User: The target is a bacterial YbhB/YbcL family Raf kinase inhibitor-like protein, and the binder is a nanobody. Residues are numbered sequentially along each chain. Every structure and every binding effect discussed here is computed, not measured.
Target sequence: MTEVLDFQSVPVNLGLAGDKPFAKPDEAECWRKDTVRFQSVDPFTVDFKNESPFATDPIEGAKTNGLYEAVVTVRPDAPDDDHHYPYTLTVGGHTVDPEIVVKKDPTQNGN
Starting nanobody sequence: DVQLVESGGGLVQPGGSLRLSCAASESFFRFFLYAWYRQGPGEQRELVAVIMFDIYKYYADSVKGRFTISRDNAKNMVYLLMSNLRPEDTAVYYCNRDVDDPWGQGTQVTVSS

This is the structural model for those sequences.
């Protein structure tokens, strides 16, 4: 945590529109070592279909100040060739399949 | 640290209206949810309303139909329009976007005859 050299924070907002779960953005782009912040007003689970770009899988929202969130960091060795990591989002018993996309850091320094 | 500055509170009679404002910096505005919380005397801080981007809005049951959250992307502002106010709405109101951010001083709303 304190050793992170890149402070980019990528929010992913999760919820229900009626009975339809959503992730916004539904294709979240990030770099290695970015912090990804999943936030919702509802309990949620993020369960990666194949491999996870994070050290944690599945990811469950923890209640903090009335919201549910999970803060995770993209692994420094995650494939970053516009690599797509689809996951199943579960909110209120409903599911949708968004994704995380790990892109190559344009500076290409300090992997 | 990001500074979120609350304003617009005041003393109002039951049935009255107030609009609270939350000023946010440009660097954080477009990507985060924003939430209004309130804390009444001797109570824990509670979630009141949430806006995700400019489309998705959520309200606590106690304020649904009376409060409206909105945002103005051009001004980097988040608003809480409070209508038909009741004495139990008396609280310090805070806006926040991230549990890691420090809470501001809030803005006091007092509903009293």
């Amino acid at each position: 945590m304190t050793e992170v050299l890149d402070f980019q924070s990528v929010p992913v907002n999760l919820g229900l529109a009626g009975d339809k779960p959503f992730a916004k953005p539904d294709e979240a782009e990030c770099w290695r070592k970015d912090t990804v912040r999943f936030q919702s007003v509802d309990p949620f689970t993020v369960d990666f279909k194949n491999e996870s770009p994070f050290a944690t899988d599945p990811i469950e929202g923890a209640k903090t100040n009335g919201l549910y969130e999970a803060v995770v960091t993209v692994r420094p060795d995650a494939p970053d060739d516009d690599h797509h990591y689809p996951y199943t989002l579960t909110v209120g018993g409903h599911t949708v399949d968004p994704e995380i996309v790990v892109k190559k850091d344009p500076t290409q320094n300090g992997n | 640290d990001v500074q979120l500055v609350e304003s617009g509170g005041g003393l109002v009679q039951p049935g009255g209206s107030l609009r609270l404002s939350c000023a946010a910096s440009e660097s954080f505005f477009r990507f985060f949810l924003y939430a209004w919380y309130r804390q009444g005397p001797g109570e824990q801080r509670e979630l009141v309303a949430v806006i995700m981007f400019d489309i998705y809005k959520y309200y606590a049951d106690s304020v649904k139909g009376r409060f409206t959250i909105s945002r103005d992307n051009a001004k980097n502002m988040v608003y809480l329009l409070m209508s038909n106010l009741r004495p139990e709405d008396t609280a310090v109101y805070y806006c926040n976007r991230d549990v890691d951010d420090p809470w501001g001083q809030g803005t006091q709303v007092t509903v009293s005859s």
The first design combines L33G in CDR1 with D100L in CDR3. What do those residues do beforehand?

Advisor: The binder's Leu33 packs against the target's Gln39 and Leu67, while Asp100 forms a salt bridge with the target's Arg37. With both changes, the modelled interaction gets much weaker, so the parent sequence stays as it was. The model no longer gives a dependable placement for either new residue, so there are no contacts to interpret. Glycine has no side chain to fill leucine's place and leucine cannot pair with arginine's charge, so either loss could contribute; the pair doesn't separate them.

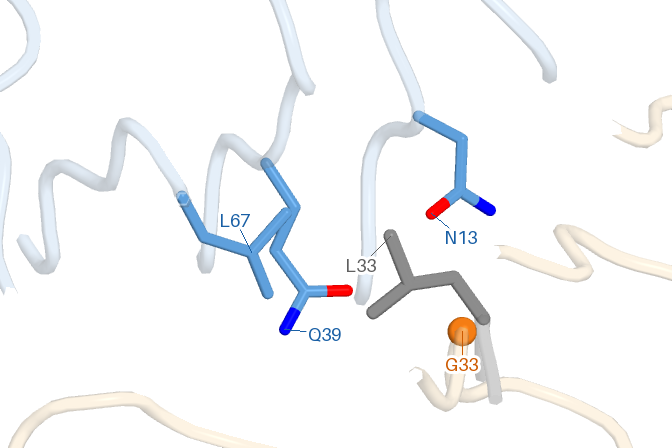
L33G, with the old side chain in gray, the new residue in orange and target residues Asn13, Gln39 and Leu67 in blue. The close-ups each come from a single predicted structure, whose polar contacts are dashed; the description keeps to bonds found in a majority of the models.

User: What about V99L, further along CDR3?

Advisor: Val99 rests on the target's Thr64 and Glu69. Leucine is predicted to be tolerated, with essentially no change, and the parent sequence is kept. Leu99 touches the same two residues. Both side chains are nonpolar and similar in size, which probably explains the near-equivalence, although Leu33 loses its packing on Gln39 and Met52 its packing on Ser40.

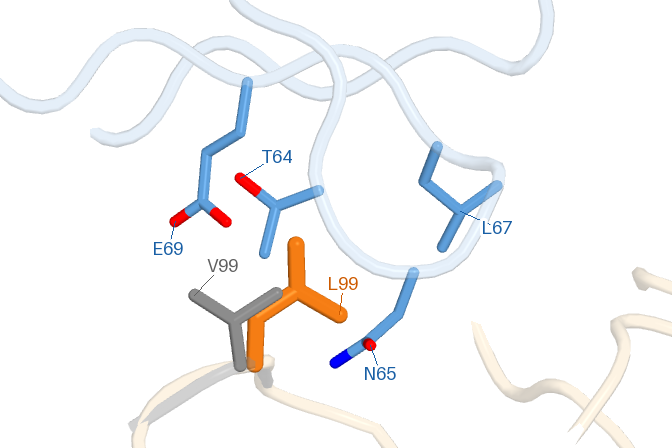
V99L beside target residues Thr64, Asn65, Leu67 and Glu69.

User: Now F32Y in CDR1 together with D98G in CDR3. Asp98 looks busy.

Advisor: It is: Asp98 packs on Arg37 and forms a salt bridge with it, but also sits close to the target's Glu69, which carries the same charge. Phe32 packs on Pro11. The paired change is predicted to be advantageous, and this design becomes the new parent sequence.

Tyr32 still packs on Pro11. Gly98 makes only slight contacts, but the backbones of Arg97 and Val99 now hydrogen-bond to Arg37 and Glu69, respectively. Asp100 loses its salt bridge. Relief of the repulsion between Asp98 and Glu69 may help, but the two changes were made together, so neither can claim the gain.

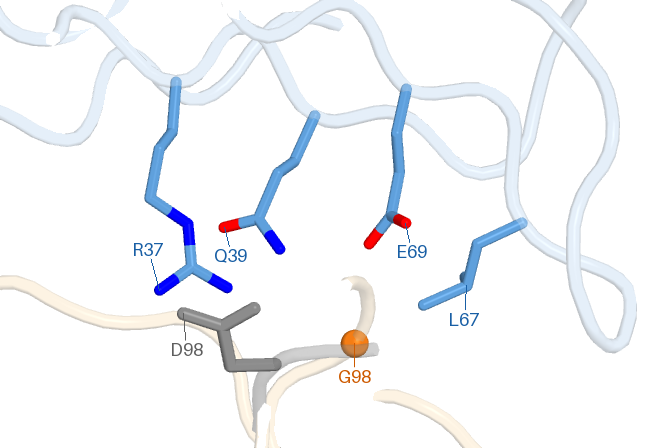
D98G beside target residues Arg37, Gln39, Leu67 and Glu69.

User: On that new parent sequence, what happens with V99S plus D101L, both in CDR3?

Advisor: Val99 now packs on Glu69 and Val71, and its backbone hydrogen-bonds to Arg37 and Glu69. Asp101 holds a salt bridge with Arg37. The double change leaves the predicted interaction about level, and the parent sequence stands.

Ser99 uses its side chain to hydrogen-bond with Arg37 and Glu69, keeps a backbone bond to Glu69 and packs on Thr64. Leu101 has no steady contact with the target. Serine's polar contacts may offset the lost salt bridge, but the combination cannot prove it.

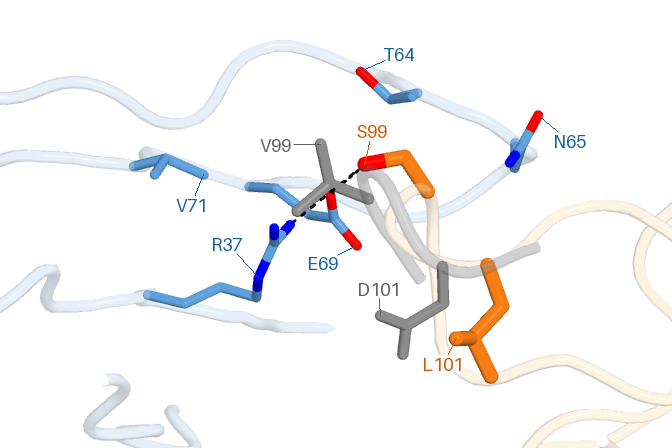
V99S and D101L beside target residues Arg37, Thr64, Asn65, Glu69 and Val71.

User: And V99P, paired with Y56W in CDR2?

Advisor: Tyr56 packs on the target's Ala17 and Phe22; Val99 has the packing and backbone bonds just described. Together, these changes make the modelled interaction weaker, so the design is not carried forward. Trp56 still packs on Phe22, and Pro99 packs on Thr64 and Glu69, but position 99 loses both backbone hydrogen bonds. Proline's backbone has less capacity for such bonds, a plausible cause, though the tryptophan change may contribute.

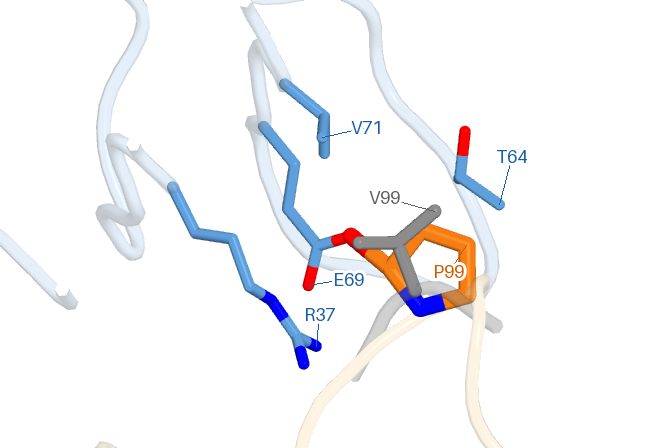
V99P beside target residues Arg37, Thr64, Glu69 and Val71.

User: Back to CDR1: F31Q. Does Phe31 matter much?

Advisor: Its contacts with the target's Pro11 and Asn13 are slight. Glutamine is predicted to be tolerated, with no real gain or loss, and the parent sequence remains. Gln31 packs on Pro11 and makes a backbone hydrogen bond to Asn13, while Met52 picks up packing on Ser40. Since the phenylalanine was contributing little contact, exchanging it for a polar residue probably costs little.

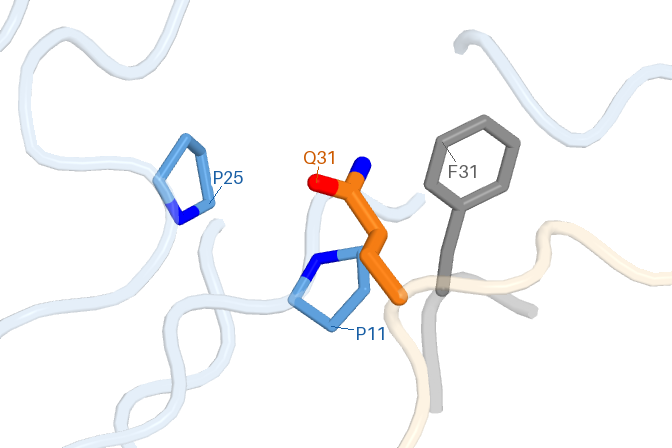
F31Q beside target residues Pro11 and Pro25.

User: Phe53 in CDR2 is aromatic too. What does F53N do?

Advisor: Phe53 packs on the target's Asn13 and Lys24. Asparagine leaves the predicted interaction roughly unchanged, so there is no new parent sequence. Asn53 keeps only a slight contact with Lys24, as expected from a smaller side chain. Phe31 gains a backbone hydrogen bond to Asn13, which may partly compensate.

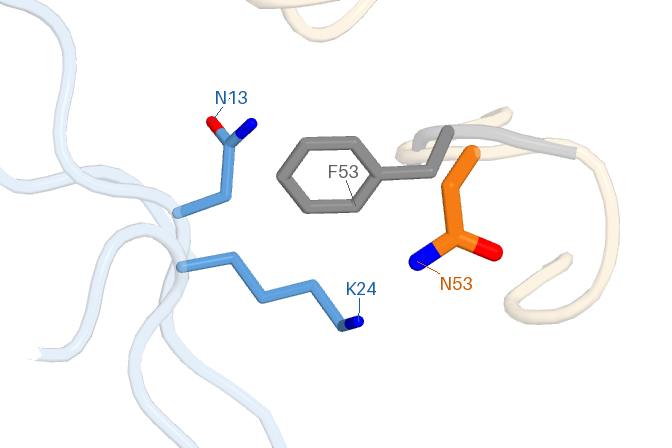
F53N beside target residues Asn13 and Lys24.

User: Position 98 is now glycine. Could G98Y use the space better?

Advisor: Gly98 only brushes Arg37, Gln39, Leu67 and Glu69, so there seems to be room for more contact. Yet the modelled interaction gets weaker with tyrosine, and glycine is retained. Tyr98 packs on Arg37, and Asp100 regains its salt bridge there. Against that, the backbone hydrogen bonds from Arg97 to Arg37 and from Val99 to Glu69 disappear. The likely reason is bulk: a large side chain here may disturb the loop's backbone contacts.

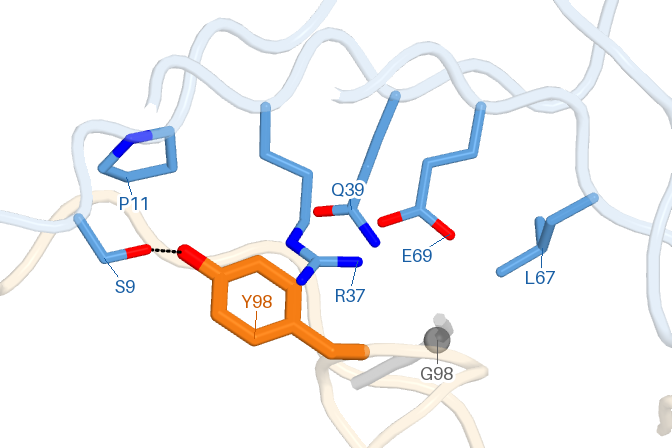
G98Y beside target residues Ser9, Pro11, Arg37, Gln39, Leu67 and Glu69.

User: How about L33H, changing Leu33 alone?

Advisor: In this parent sequence, Leu33 packs on Gln39. Histidine is predicted to be severely damaging, and the parent sequence is unchanged. Oddly, His33 appears well connected: it hydrogen-bonds to Gln39 and packs on both Gln39 and Leu67. Arg97 loses its backbone bond to Arg37, but the contacts don't account for so large a drop. Placing a more polar side chain where leucine sat may carry a cost that they don't show.

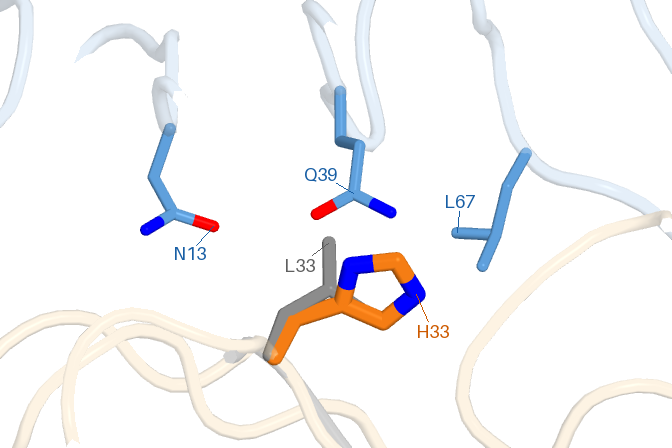
L33H beside target residues Asn13, Gln39 and Leu67.

User: Would a nonpolar residue suit position 98 better, as in G98L?

Advisor: The starting point is again glycine's light contact with Arg37, Gln39, Leu67 and Glu69. Leucine makes the modelled interaction much weaker, so Gly98 stays. Leu98 does pack on Leu67 and Glu69, but the backbone bonds of Arg97 to Arg37 and Val99 to Glu69 are lost, just as with tyrosine. Added size, whether aromatic or not, seems to be the shared problem.

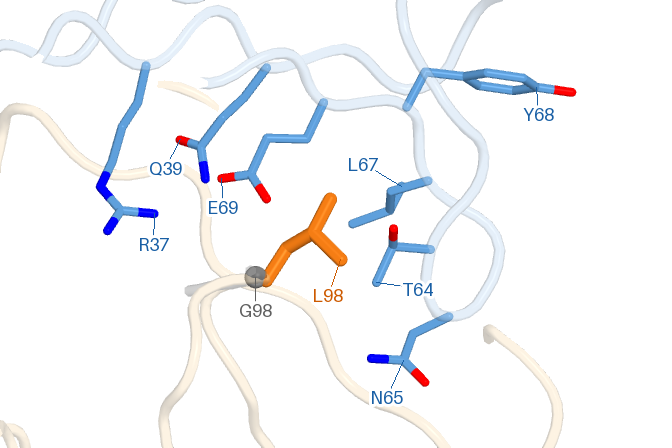
G98L beside target residues Arg37, Gln39, Thr64, Asn65, Leu67, Tyr68 and Glu69.

User: And L33Y, a larger side chain in place of Leu33?

Advisor: Leu33's packing on Gln39 is again what is at stake. Tyrosine is predicted to be highly damaging, and the parent sequence keeps its leucine. The model gives no reliable placement for Tyr33, so its contacts can't be described. Tyrosine is bulkier and more polar than leucine, and either property could be unwelcome here.

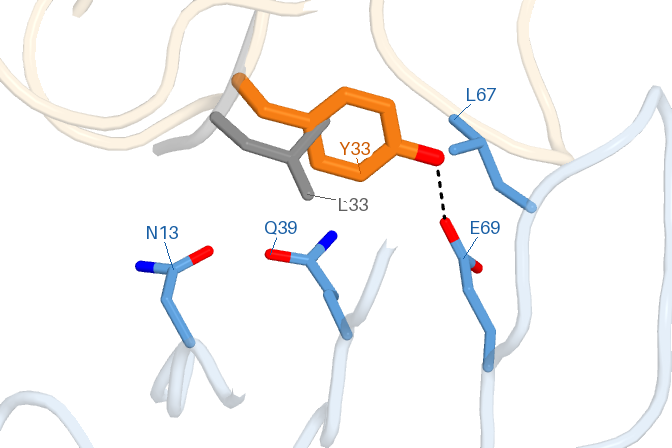
L33Y beside target residues Asn13, Gln39, Leu67 and Glu69.

User: The target has an acidic residue, Asp42, near CDR2. What does Y58R do, combined with F31N?

Advisor: Tyr58 packs on the target's Val41, and Phe31 lightly touches Pro11 and Asn13. The modelled interaction gets much weaker with this pair, which is not adopted. Arg58 still packs on Val41 and gains the salt bridge with Asp42 that opposite charges allow. Elsewhere, Asp101 loses its salt bridge with Arg37, and Arg97 its backbone bond to the same residue. Those losses may matter, but they don't show which change is responsible.

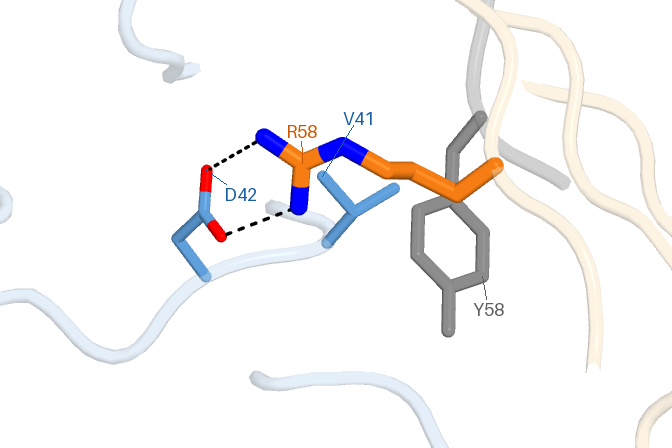
Y58R beside target residues Val41 and Asp42.

User: What about R30E, a charge reversal in CDR1?

Advisor: Arg30 has no steady contact with the target. Even so, glutamate is predicted to be advantageous, and the R30E design becomes the parent sequence. Glu30 doesn't touch the target either. Phe31 gains a backbone hydrogen bond to Asn13, and Met52 gains packing on Ser40, but similar small shifts accompany designs that show no improvement. The contacts therefore leave the benefit unexplained.

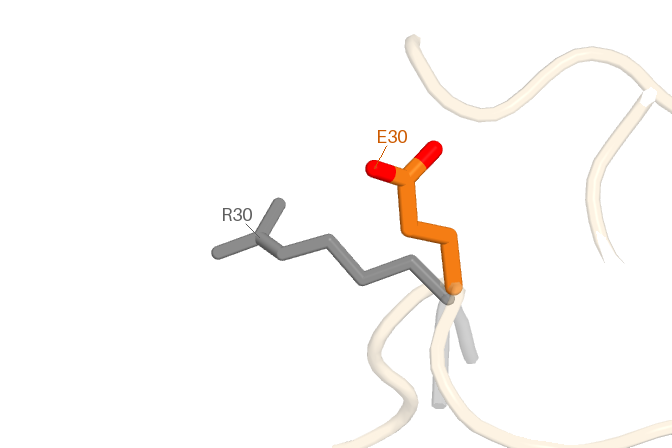
R30E, with no target residue close enough to be drawn.

User: With Glu30 in place, what does F53W do?

Advisor: Phe53 packs on Asn13 and Lys24, as before. Tryptophan makes the predicted interaction stronger, and this design is the next parent sequence. Trp53 hydrogen-bonds to Asn13 and still packs on Lys24, while Phe31 gives up its backbone bond to Asn13. Tryptophan probably helps by combining a broad aromatic surface with a polar group; asparagine offered polarity without that surface.

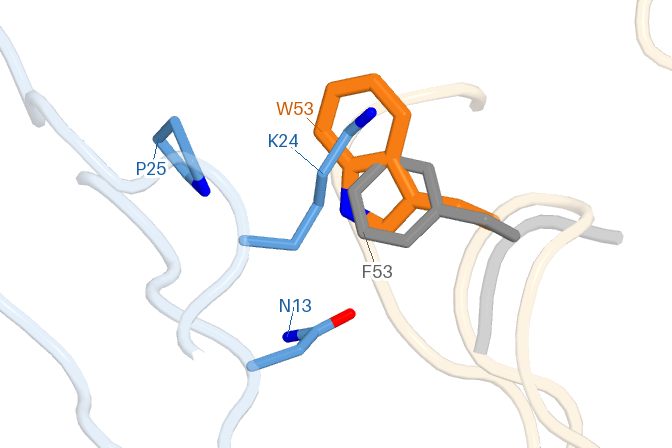
F53W beside target residues Asn13, Lys24 and Pro25.

User: Next, two CDR2 tyrosines change together: Y56M and Y58T.

Advisor: Tyr56 packs on Phe22 and Val41, and Tyr58 also packs on Val41. Replacing both is predicted to be damaging, so both tyrosines are kept. Met56 holds on to Phe22 but not Val41, which Thr58 only grazes. Met52 also stops packing on Asn13. Reduced packing around Val41 is a reasonable explanation, but the two positions are not separated.

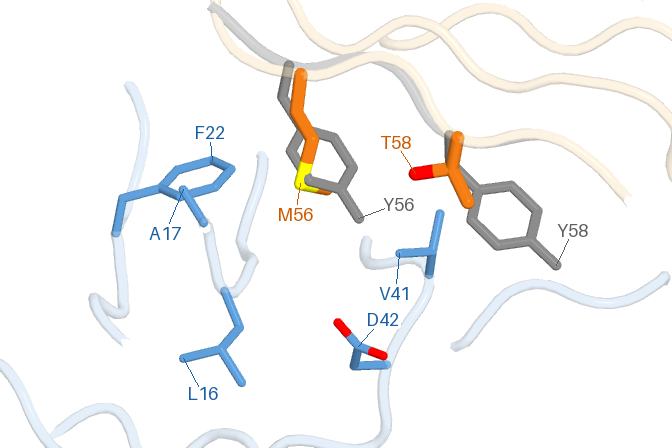
Y56M and Y58T beside target residues Leu16, Ala17, Phe22, Val41 and Asp42.

User: And Y32L in CDR1 with I55T in CDR2?

Advisor: Tyr32 packs on Pro11 and Arg37; Ile55 packs on Phe22 and Lys24. The modelled interaction gets weaker, and the parent sequence is retained. Leu32 keeps Pro11 but loses Arg37, and Thr55 has no steady target contact. Met52 also loses its packing on Leu14, Phe22 and Ser40. Threonine is smaller and more polar than isoleucine, which may explain part of the loss, but the share due to each change is unknown.

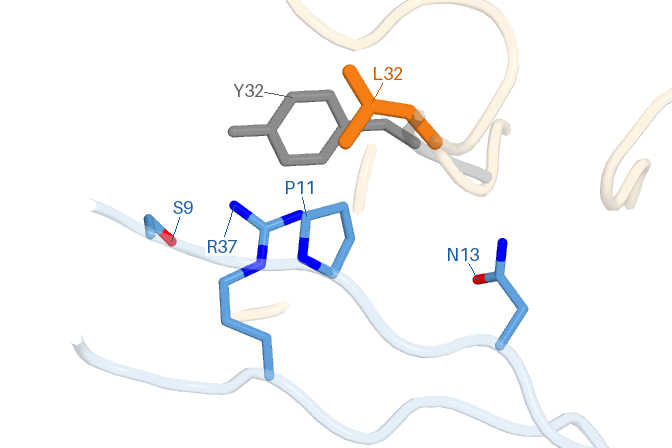
Y32L beside target residues Ser9, Pro11, Asn13 and Arg37.

User: Which design is best overall, then?

Advisor: The one carrying R30E, F32Y, F53W and D98G. Its predicted interaction is far stronger than that of the starting nanobody, although real binding remains unknown.
Best nanobody sequence: DVQLVESGGGLVQPGGSLRLSCAASESFFEFYLYAWYRQGPGEQRELVAVIMWDIYKYYADSVKGRFTISRDNAKNMVYLLMSNLRPEDTAVYYCNRGVDDPWGQGTQVTVSS

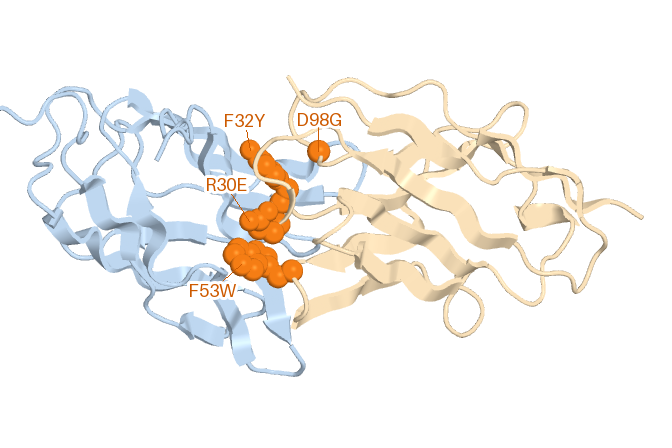
The whole modelled complex, with the target in pale blue, the nanobody in pale orange and the side chains changed from the start as orange spheres.

User: So what does this target want from a binder?

Advisor: The predictions most clearly favor leucine at position 33, facing Gln39. Histidine and tyrosine are each much worse alone, and glycine fails in a pair. They also favor glycine at 98: tyrosine and leucine both weaken the interaction, apparently because bulk disrupts the neighboring backbone bonds to Arg37 and Glu69.

At 53, a large aromatic that can also hydrogen-bond suits Asn13 and Lys24; tryptophan is best, though phenylalanine and asparagine are workable. Position 99 accepts leucine, and serine in a pair, while proline is suspect because it came with a loss of backbone bonds.

The evidence is softer elsewhere. Keeping Tyr56 and Tyr58 near Phe22 and Val41, Tyr32 near Pro11 and Arg37, and Ile55 near Phe22 and Lys24 looks prudent, but their replacements were tested only in combinations. Asp101 pairs well with Arg37, yet losing that salt bridge was tolerated alongside V99S. At the edge, position 31 accepts glutamine, and glutamate at 30 is favored for reasons the contacts don't reveal.

The broader caution is that an added contact is not automatically a gain: His33, Tyr98 and Arg58 all make plausible new ones in designs predicted to bind less well.